The target is a type II toxin-antitoxin system RelE/ParE family toxin from Bacteroidota.

Target sequence: MEITVRKSFVKELQKLPSKIQQSVREILDELEQALDLESSGVDYKYMEGQKKGQNYYRIRVGGWRMGVEYKPPVDEQTAAAIVITILSRGDIYKKFPPK

Starting nanobody binder, numbered sequentially rather than by an antibody scheme: EVQLVESGGGVVQPGGSLRLSCAASGFTFSSYDMSWVRQAPGKGPEWVSSIMGSGYLSLYADSVKGRFTISRDNSKNTLYLQMNSLRPEDTALYYCARDSSSGKRGEYDYSSQGTLVTVSS

Structure prediction before any mutation:
Amino acid sequence: MEITVRKSFVKELQKLPSKIQQSVREILDELEQALDLESSGVDYKYMEGQKKGQNYYRIRVGGWRMGVEYKPPVDEQTAAAIVITILSRGDIYKKFPPK
Amino acid sequence: EVQLVESGGGVVQPGGSLRLSCAASGFTFSSYDMSWVRQAPGKGPEWVSSIMGSGYLSLYADSVKGRFTISRDNSKNTLYLQMNSLRPEDTALYYCARDSSSGKRGEYDYSSQGTLVTVSS
Repeated sequence: MEITVRKSFVKELQKLPSKIQQSVREILDELEQALDLESSGVDYKYMEGQKKGQNYYRIRVGGWRMGVEYKPPVDEQTAAAIVITILSRGDIYKKFPPK
Repeated sequence: EVQLVESGGGVVQPGGSLRLSCAASGFTFSSYDMSWVRQAPGKGPEWVSSIMGSGYLSLYADSVKGRFTISRDNSKNTLYLQMNSLRPEDTALYYCARDSSSGKRGEYDYSSQGTLVTVSS
């Protein structure tokens, strides 16, 4: 699928230990090779309480969580994910998805 | 055939800067993550930095964060490492490597021969 990242995610990631940065790279490479989120093998969960038309997930990376917006494949369109943030396990459920 | 040819090594004083280049040929450069690896005298290989195929994400070892910048120019099939605020412990043979399709750390399928960087007063 197509991957894009927010500049804020890049800044947040660069503050984390190199071990977590490498785990994120492995996950992003798996997502790039996958046709959809379900076939990617990543540890994902749908974020509850979001509005209609939103499709936010979190992906587990050790003690951290990546907040993503997922666009499933439709007809001829390739799936896509926008990587919005990376936060601690506790913080992701408080701060993501954005209001 | 896959070829990776690095350049830009040399001797610099502590606090100095160098820019390494790695010219790639024989494969679709933009489809592969690329890495810089260094090997200090008498030590094993140490991962330094990686950049995703399209260039959207760059990763750094803890020892080089804030001093080194990896970049790529996919139109020129060239990988770069800008090294600033160099220290004696950065002295090593630096080489570029193509990451394996699995994307795992330390799994490279091709590497260059390396260029020596010496940081000494």

Every structure and binding outcome here is a computed prediction, and none comes from an experiment.

## Mutant 1: G103Y

Q: What is the predicted verdict on G103Y: tighter, looser or the same binding?

A: About the same. Gly103, in the binder's CDR3 loop, only grazes target Arg25, Glu26 and Asp29. Tyrosine offers a large ring, yet it merely brushes Glu26, so the added surface seems to go unused. The starting design remains our reference, the best design so far.

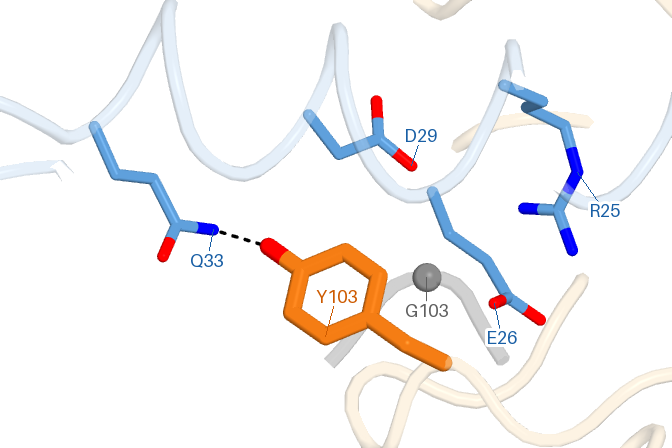
G103Y, with the old residue in gray, the new one in orange, and target Arg25, Glu26, Asp29 and Gln33 in blue. Throughout, dashed lines are the polar contacts of just the one model drawn; a bond that most other predictions lack is treated as absent in the text.

## Mutant 2: S101L

Q: A quick check on S101L: is the prediction a gain, a loss or a wash?

A: A wash. Binder Ser101, also in CDR3, hardly reaches target Gln33. Leucine makes a backbone hydrogen bond to that residue, but its greasy side chain finds nothing to settle against. The reference stays.

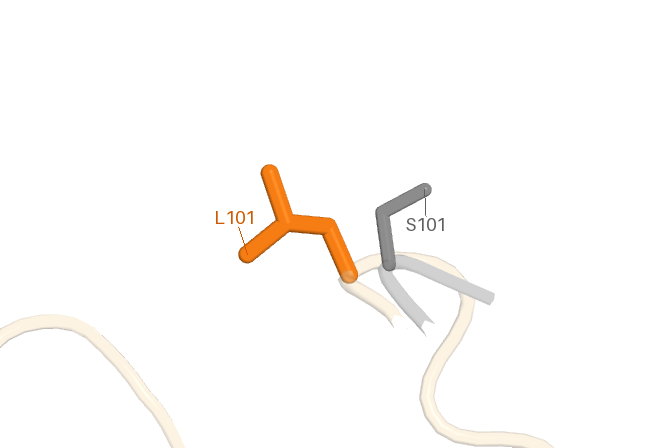
S101L, with no target residue near enough to be drawn.

## Mutant 3: K104W

Q: Is predicted binding better after K104W, or not?

A: Not better; essentially unchanged. Binder Lys104 skims target Arg25, whereas tryptophan rests against target Gln22. Elsewhere, binder Asp62 gains packing with target Ser18, while binder Tyr56 loses it with target Ile3 and Glu32. These shifts may cancel, and we keep lysine.

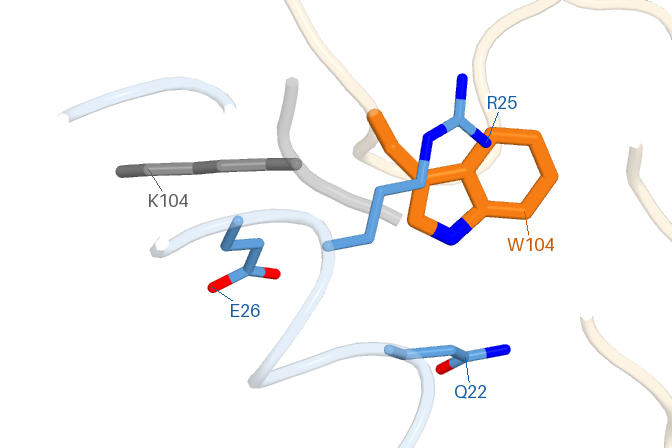
K104W beside target Gln22, Arg25 and Glu26.

## Mutant 4: L57I

Q: Should we expect tighter, looser or the same binding from L57I?

A: Far looser, in the prediction. Leu57, in the binder's CDR2, lies against Leu13 on a target helix. With isoleucine, the binder cannot be placed reliably, so there are no new contacts to inspect. Isoleucine is equally greasy but branches nearer the backbone, which suggests that shape matters here. Leucine stays.

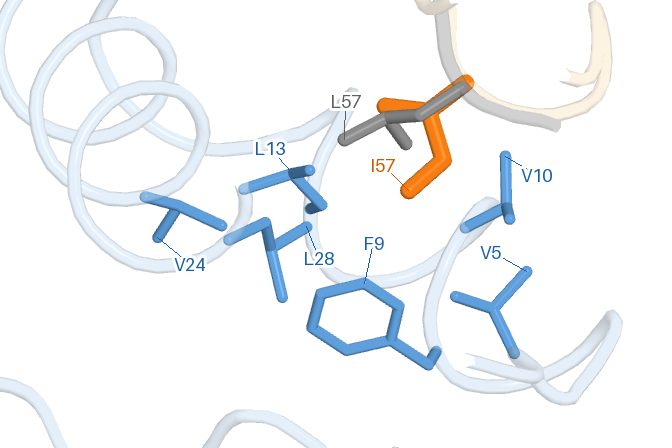
L57I among target Val5, Phe9, Val10, Leu13, Val24 and Leu28.

## Mutant 5: L57Y

Q: How about L57Y: a computed gain, loss or wash?

A: A large loss. The contact between binder Leu57 and target Leu13 again gives way to a complex too uncertain to interpret. Tyrosine may be too bulky or polar for this hydrophobic patch. Both replacements point to a close fit around leucine, which we keep.

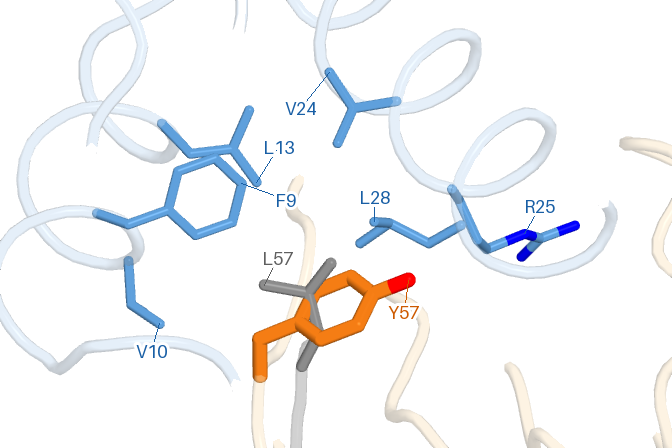
L57Y with target Phe9, Val10, Leu13, Val24, Arg25 and Leu28.

## Mutant 6: D33W

Q: Does D33W improve modelled binding, or not?

A: It does. Asp33, in the binder's CDR1, sits near target Asp29, putting two negative charges together. Tryptophan instead lies against Arg25 and Leu28 on the same target helix, plausibly relieving repulsion while burying nonpolar surface. Remember that arginine offers a hydrocarbon stem as well as a charge.

Binder Arg105 also gains a hydrogen bond to target Gln22, although binder Met52 leaves target Arg25 and binder Tyr56 leaves target Ile3 and Val5. This mutant becomes the reference.

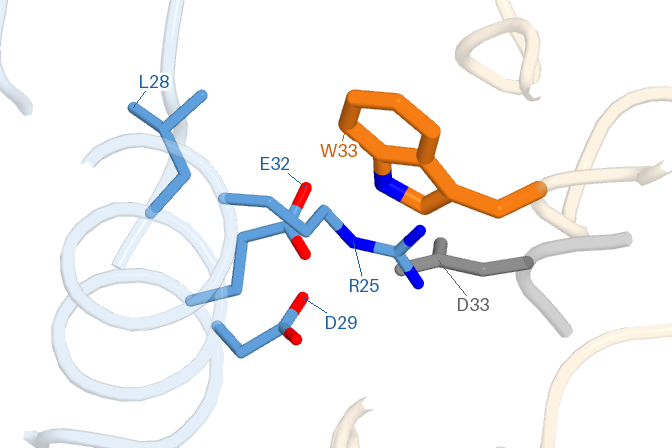
D33W facing target Arg25, Leu28, Asp29 and Glu32.

## Mutant 7: M52L and L57I

Q: Your verdict on M52L with L57I: is predicted binding tighter, looser or the same?

A: Looser. In the reference, binder Met52 meets target Ile3, and binder Leu57 meets target Phe9 and Val10. The new Leu52 holds no consistent contact, and Ile57 moves to target Val5. Binder Ser58 gains hydrogen bonds to target Gln14, but binder Arg105 loses its bond to target Gln22. Poorer hydrophobic fit is a likely cause, though we cannot divide the blame. Neither change is kept.

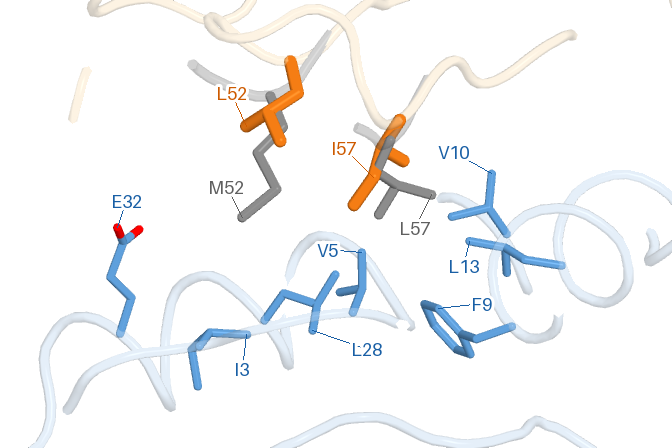
M52L and L57I near target Ile3, Val5, Phe9, Val10 and Leu13.

## Mutant 8: W33E and L59T

Q: Do W33E and L59T add up to a predicted gain, loss or wash?

A: A large loss. Binder Trp33 covers target Arg25 and Leu28, while binder Leu59, at the far end of CDR2, leans on target Gln21 and Arg25. With smaller, polar residues at both positions, no dependable bound arrangement emerges. Lost packing around Arg25 may be responsible, but the pair isolates neither change. The reference stands.

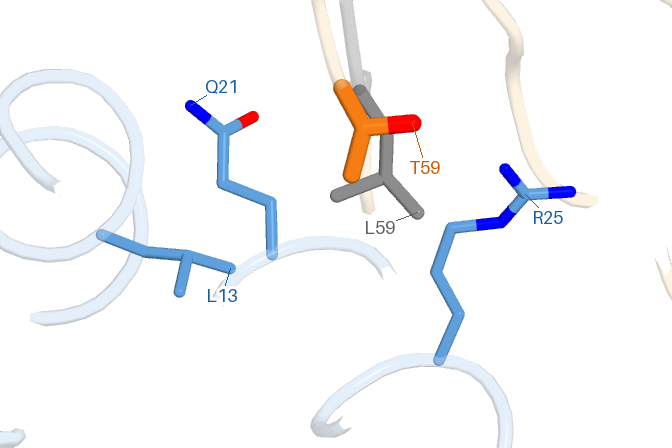
L59T beside target Leu13, Gln21 and Arg25.

## Mutant 9: L59H

Q: Is computed binding better after L59H alone, or not?

A: No, it is far worse. Where binder Leu59 sits against target Gln21 and Arg25, histidine leaves the binder without a trustworthy placement. Its polar ring may be a poor partner for the hydrocarbon parts of those side chains. We discard the change.

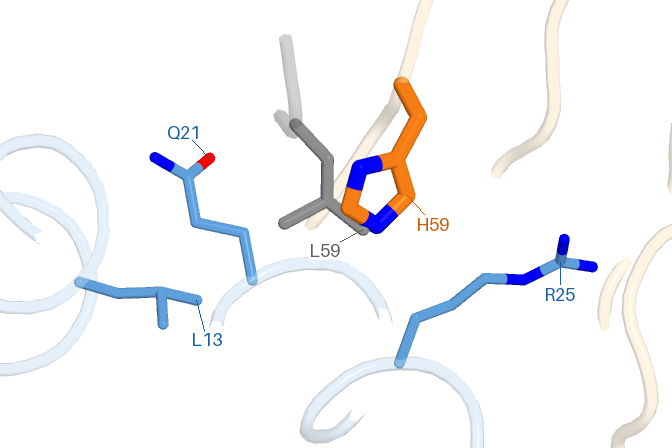
L59H with target Leu13, Gln21 and Arg25.

## Mutant 10: L59F and S102Q

Q: Tighter, looser or the same: what is predicted for L59F with S102Q?

A: Tighter. Binder Phe59 keeps leucine's contacts with target Gln21 and Arg25 and also reaches target Leu13. Binder position 102 trades a backbone hydrogen bond with target Gln33 for a faint touch.

Elsewhere, binder Trp33 gains a hydrogen bond to target Glu32, and binder Tyr56 settles against target Thr4 and Val5, while binder Tyr60, Asp62 and Lys65 lose hydrogen bonds involving backbone atoms. Broader packing may outweigh those losses, but neither change earns the credit alone. Both enter the reference.

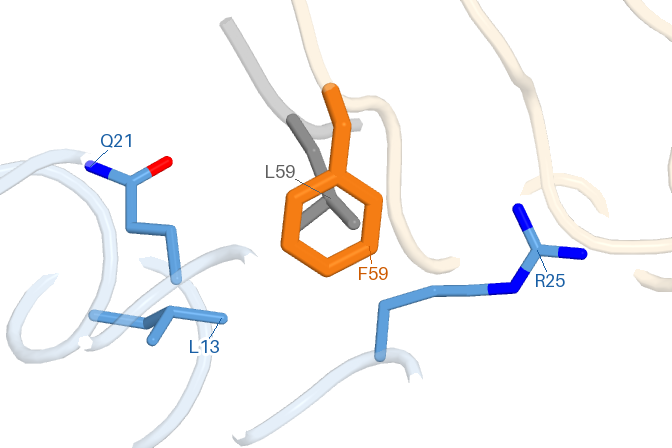
L59F alongside target Leu13, Gln21 and Arg25.

## Mutant 11: R105P

Q: A quick check on R105P: a modelled gain, loss or wash?

A: A loss. Arg105, in the binder's CDR3, rests on target Gln22 and forms a salt bridge with target Glu26. Proline contacts Glu26 and target Asp29, but has no positive charge to offer these acids. Losing arginine's charge and reach probably hurts, so we keep it.

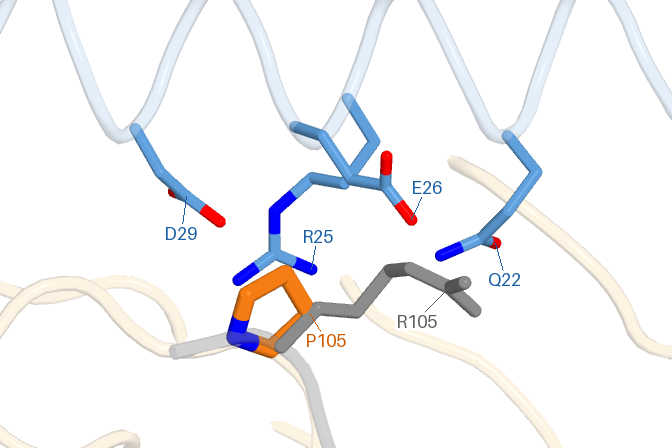
R105P near target Gln22, Arg25, Glu26 and Asp29.

## Mutant 12: W33E

Q: Does W33E by itself make predicted binding better, or not?

A: No, much worse. Binder Glu33 still touches target Arg25 and even forms a salt bridge with it. However, it gives up tryptophan's contact with target Leu28 and hydrogen bond to target Glu32, and brings a negative charge near target Asp29. Binder Phe59 also loses target Leu13. The salt bridge apparently cannot repay all that, and tryptophan stays.

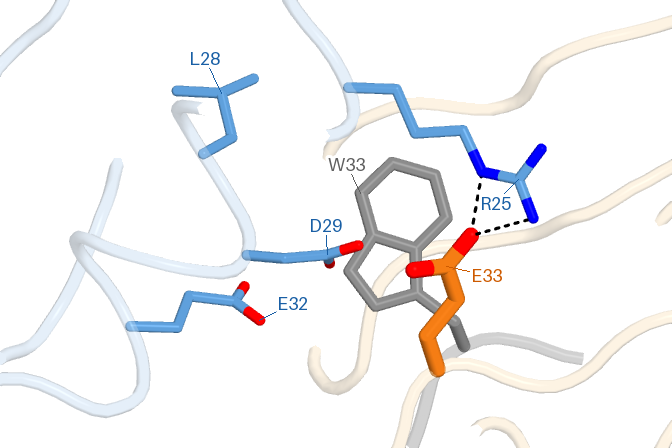
W33E facing target Arg25, Leu28, Asp29 and Glu32.

## Mutant 13: R105I

Q: What is the computed verdict on R105I: tighter, looser or the same?

A: Far looser. Binder Ile105 keeps contact with target Gln22 and adds target Arg25, but arginine's salt bridge to target Glu26 disappears. As with proline, nonpolar contact seems a poor substitute for a long, positive side chain beside this acidic stretch. The reference is unchanged.

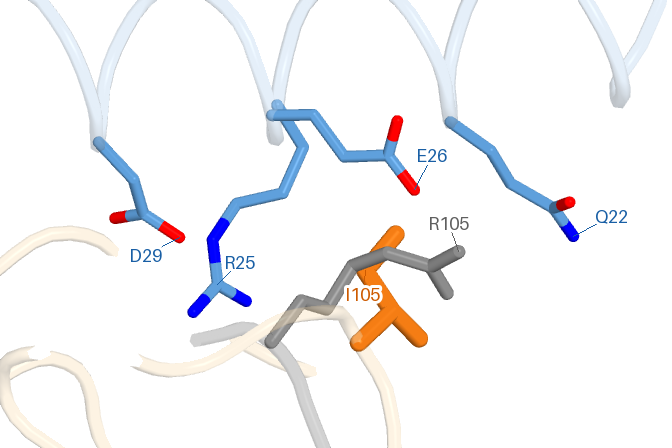
R105I beside target Gln22, Arg25, Glu26 and Asp29.

## Mutant 14: F59L

Q: Is F59L, with binder Gln102 retained, a predicted gain, loss or wash?

A: A wash. Binder Leu59 holds target Gln21 and Arg25 but lets go of target Leu13. Binder Tyr60 and Asp62 recover hydrogen bonds to target Gln21 and Ser18, respectively, while binder Trp33 loses its bond to target Glu32. Either hydrophobic residue appears acceptable, which cautions against crediting phenylalanine alone for mutant 10. The reference keeps Phe59.

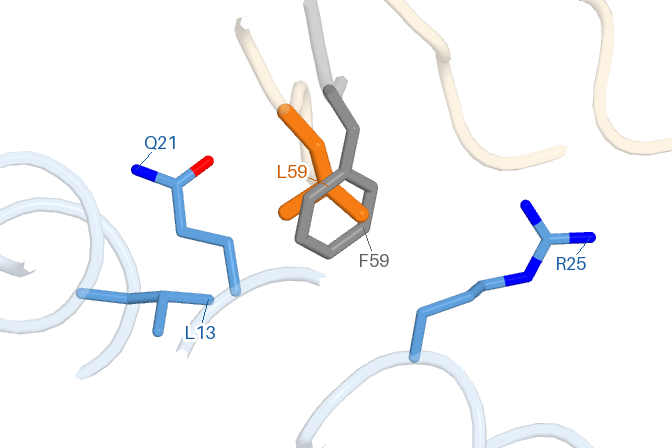
F59L with target Leu13, Gln21 and Arg25.

## Mutant 15: Y56D

Q: Is modelled binding better after Y56D, or not?

A: Better, yes. Tyr56, in the binder's CDR2, lies against target Thr4 and Val5, whereas aspartate only brushes target Val5 and Val10. The ring seems dispensable, but the contacts do not explain the improvement. Asp56 joins the reference.

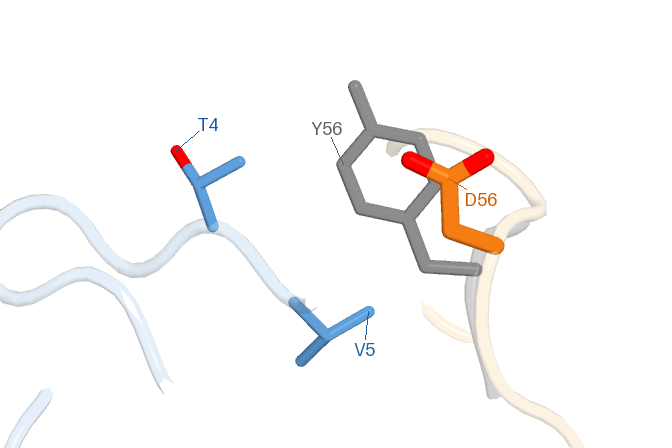
Y56D next to target Thr4 and Val5.

## Mutant 16: W33D and K104Y

Q: With W33D and K104Y together, is predicted binding tighter, looser or the same?

A: Far looser. The contacts of binder Trp33 with target Arg25, Leu28 and Glu32 vanish, as does the light touch of binder Lys104 on target Asp29. Neither new residue engages the target consistently, and the binder shifts position. Earlier mutants make the missing tryptophan the likelier cause, although K104Y is not tested alone. We keep neither.

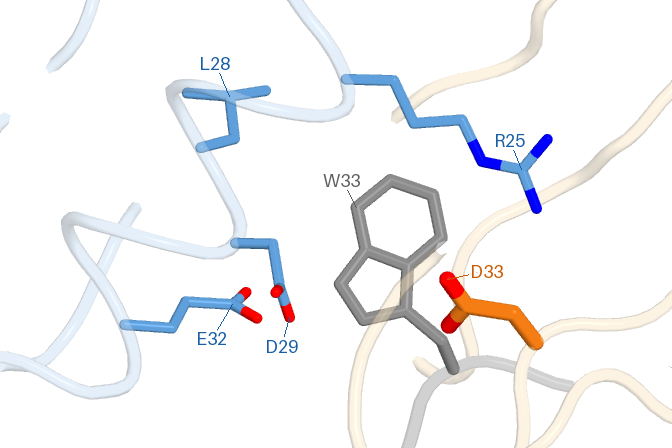
W33D near target Arg25, Leu28, Asp29 and Glu32.

## Mutant 17: W33Q and R105E

Q: Gain, loss or wash: how do W33Q and R105E fare in the prediction?

A: A large loss. Glutamine at binder position 33 touches target Asp29 in place of tryptophan's partners Arg25, Leu28 and Glu32. Binder Arg105 lies along target Gln22 and Arg25 in this reference, whereas Glu105 presses against the like charge of target Glu26. Lost packing and added repulsion may both contribute. The reference holds.

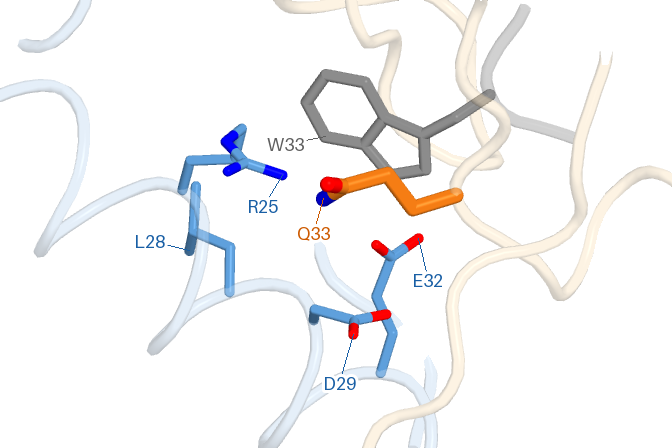
W33Q beside target Arg25, Leu28, Asp29 and Glu32.

## Mutant 18: W33E with Asp56

Q: Now that the binder carries Asp56, is predicted binding better after W33E, or not?

A: No, it is again far worse. Binder Glu33 forms a salt bridge with target Arg25 but lacks tryptophan's contacts with target Leu28 and Glu32. This time no close approach to target Asp29 appears, so losing the ring seems to matter beyond any repulsion. Tryptophan stays.

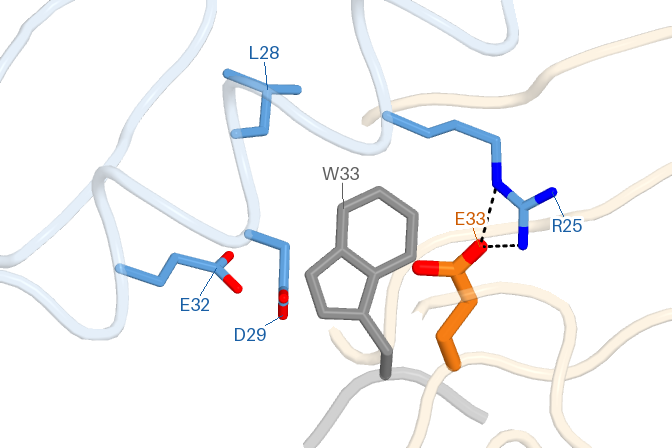
W33E with target Arg25, Leu28, Asp29 and Glu32.

## What the predictions favor

The best design is mutant 15, which carries D33W, Y56D, L59F and S102Q. It is predicted to bind far better than the start, and its interface is modelled with confidence.

Its sequence: EVQLVESGGGVVQPGGSLRLSCAASGFTFSSYWMSWVRQAPGKGPEWVSSIMGSGDLSFYADSVKGRFTISRDNSKNTLYLQMNSLRPEDTALYYCARDSSQGKRGEYDYSSQGTLVTVSS

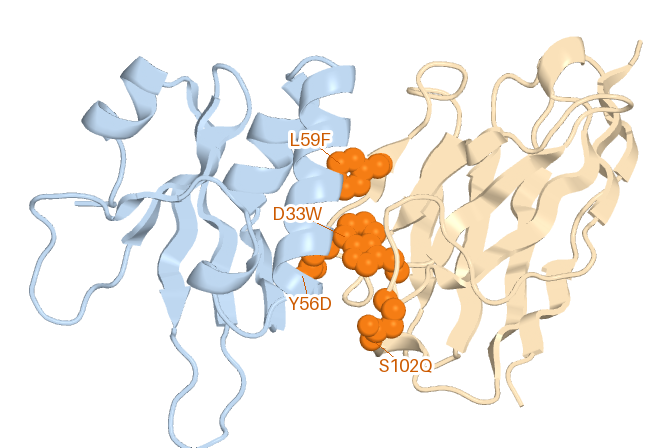
The whole complex, with the target in pale blue, the binder in pale orange and the side chains that differ from the start as orange spheres.

The predictions favor a binder that surrounds target Arg25 and covers the hydrophobic patch beside it. At binder position 33 they prefer tryptophan, which spans target Arg25 and Leu28 and hydrogen bonds to Glu32. At 57 they prefer leucine, fitted against target Val5, Phe9 and Val10, with binder Met52 nearby on target Ile3 and Val5. Position 59 accepts phenylalanine or leucine against target Gln21 and Arg25, and 105 does best with arginine near target Gln22 and Glu26. Aspartate beats tyrosine at 56, for unclear reasons.

Around this core, binder Asp99 forms a salt bridge with target Arg25, and binder Asp62 and Lys65 hydrogen bond to target Ser18, though no mutant tests these positions. Larger side chains at binder positions 101, 103 and 104 bring no predicted benefit. The predictions argue against acidic residues at 33, isoleucine or tyrosine at 57, histidine at 59, and giving up the long, positive side chain at 105.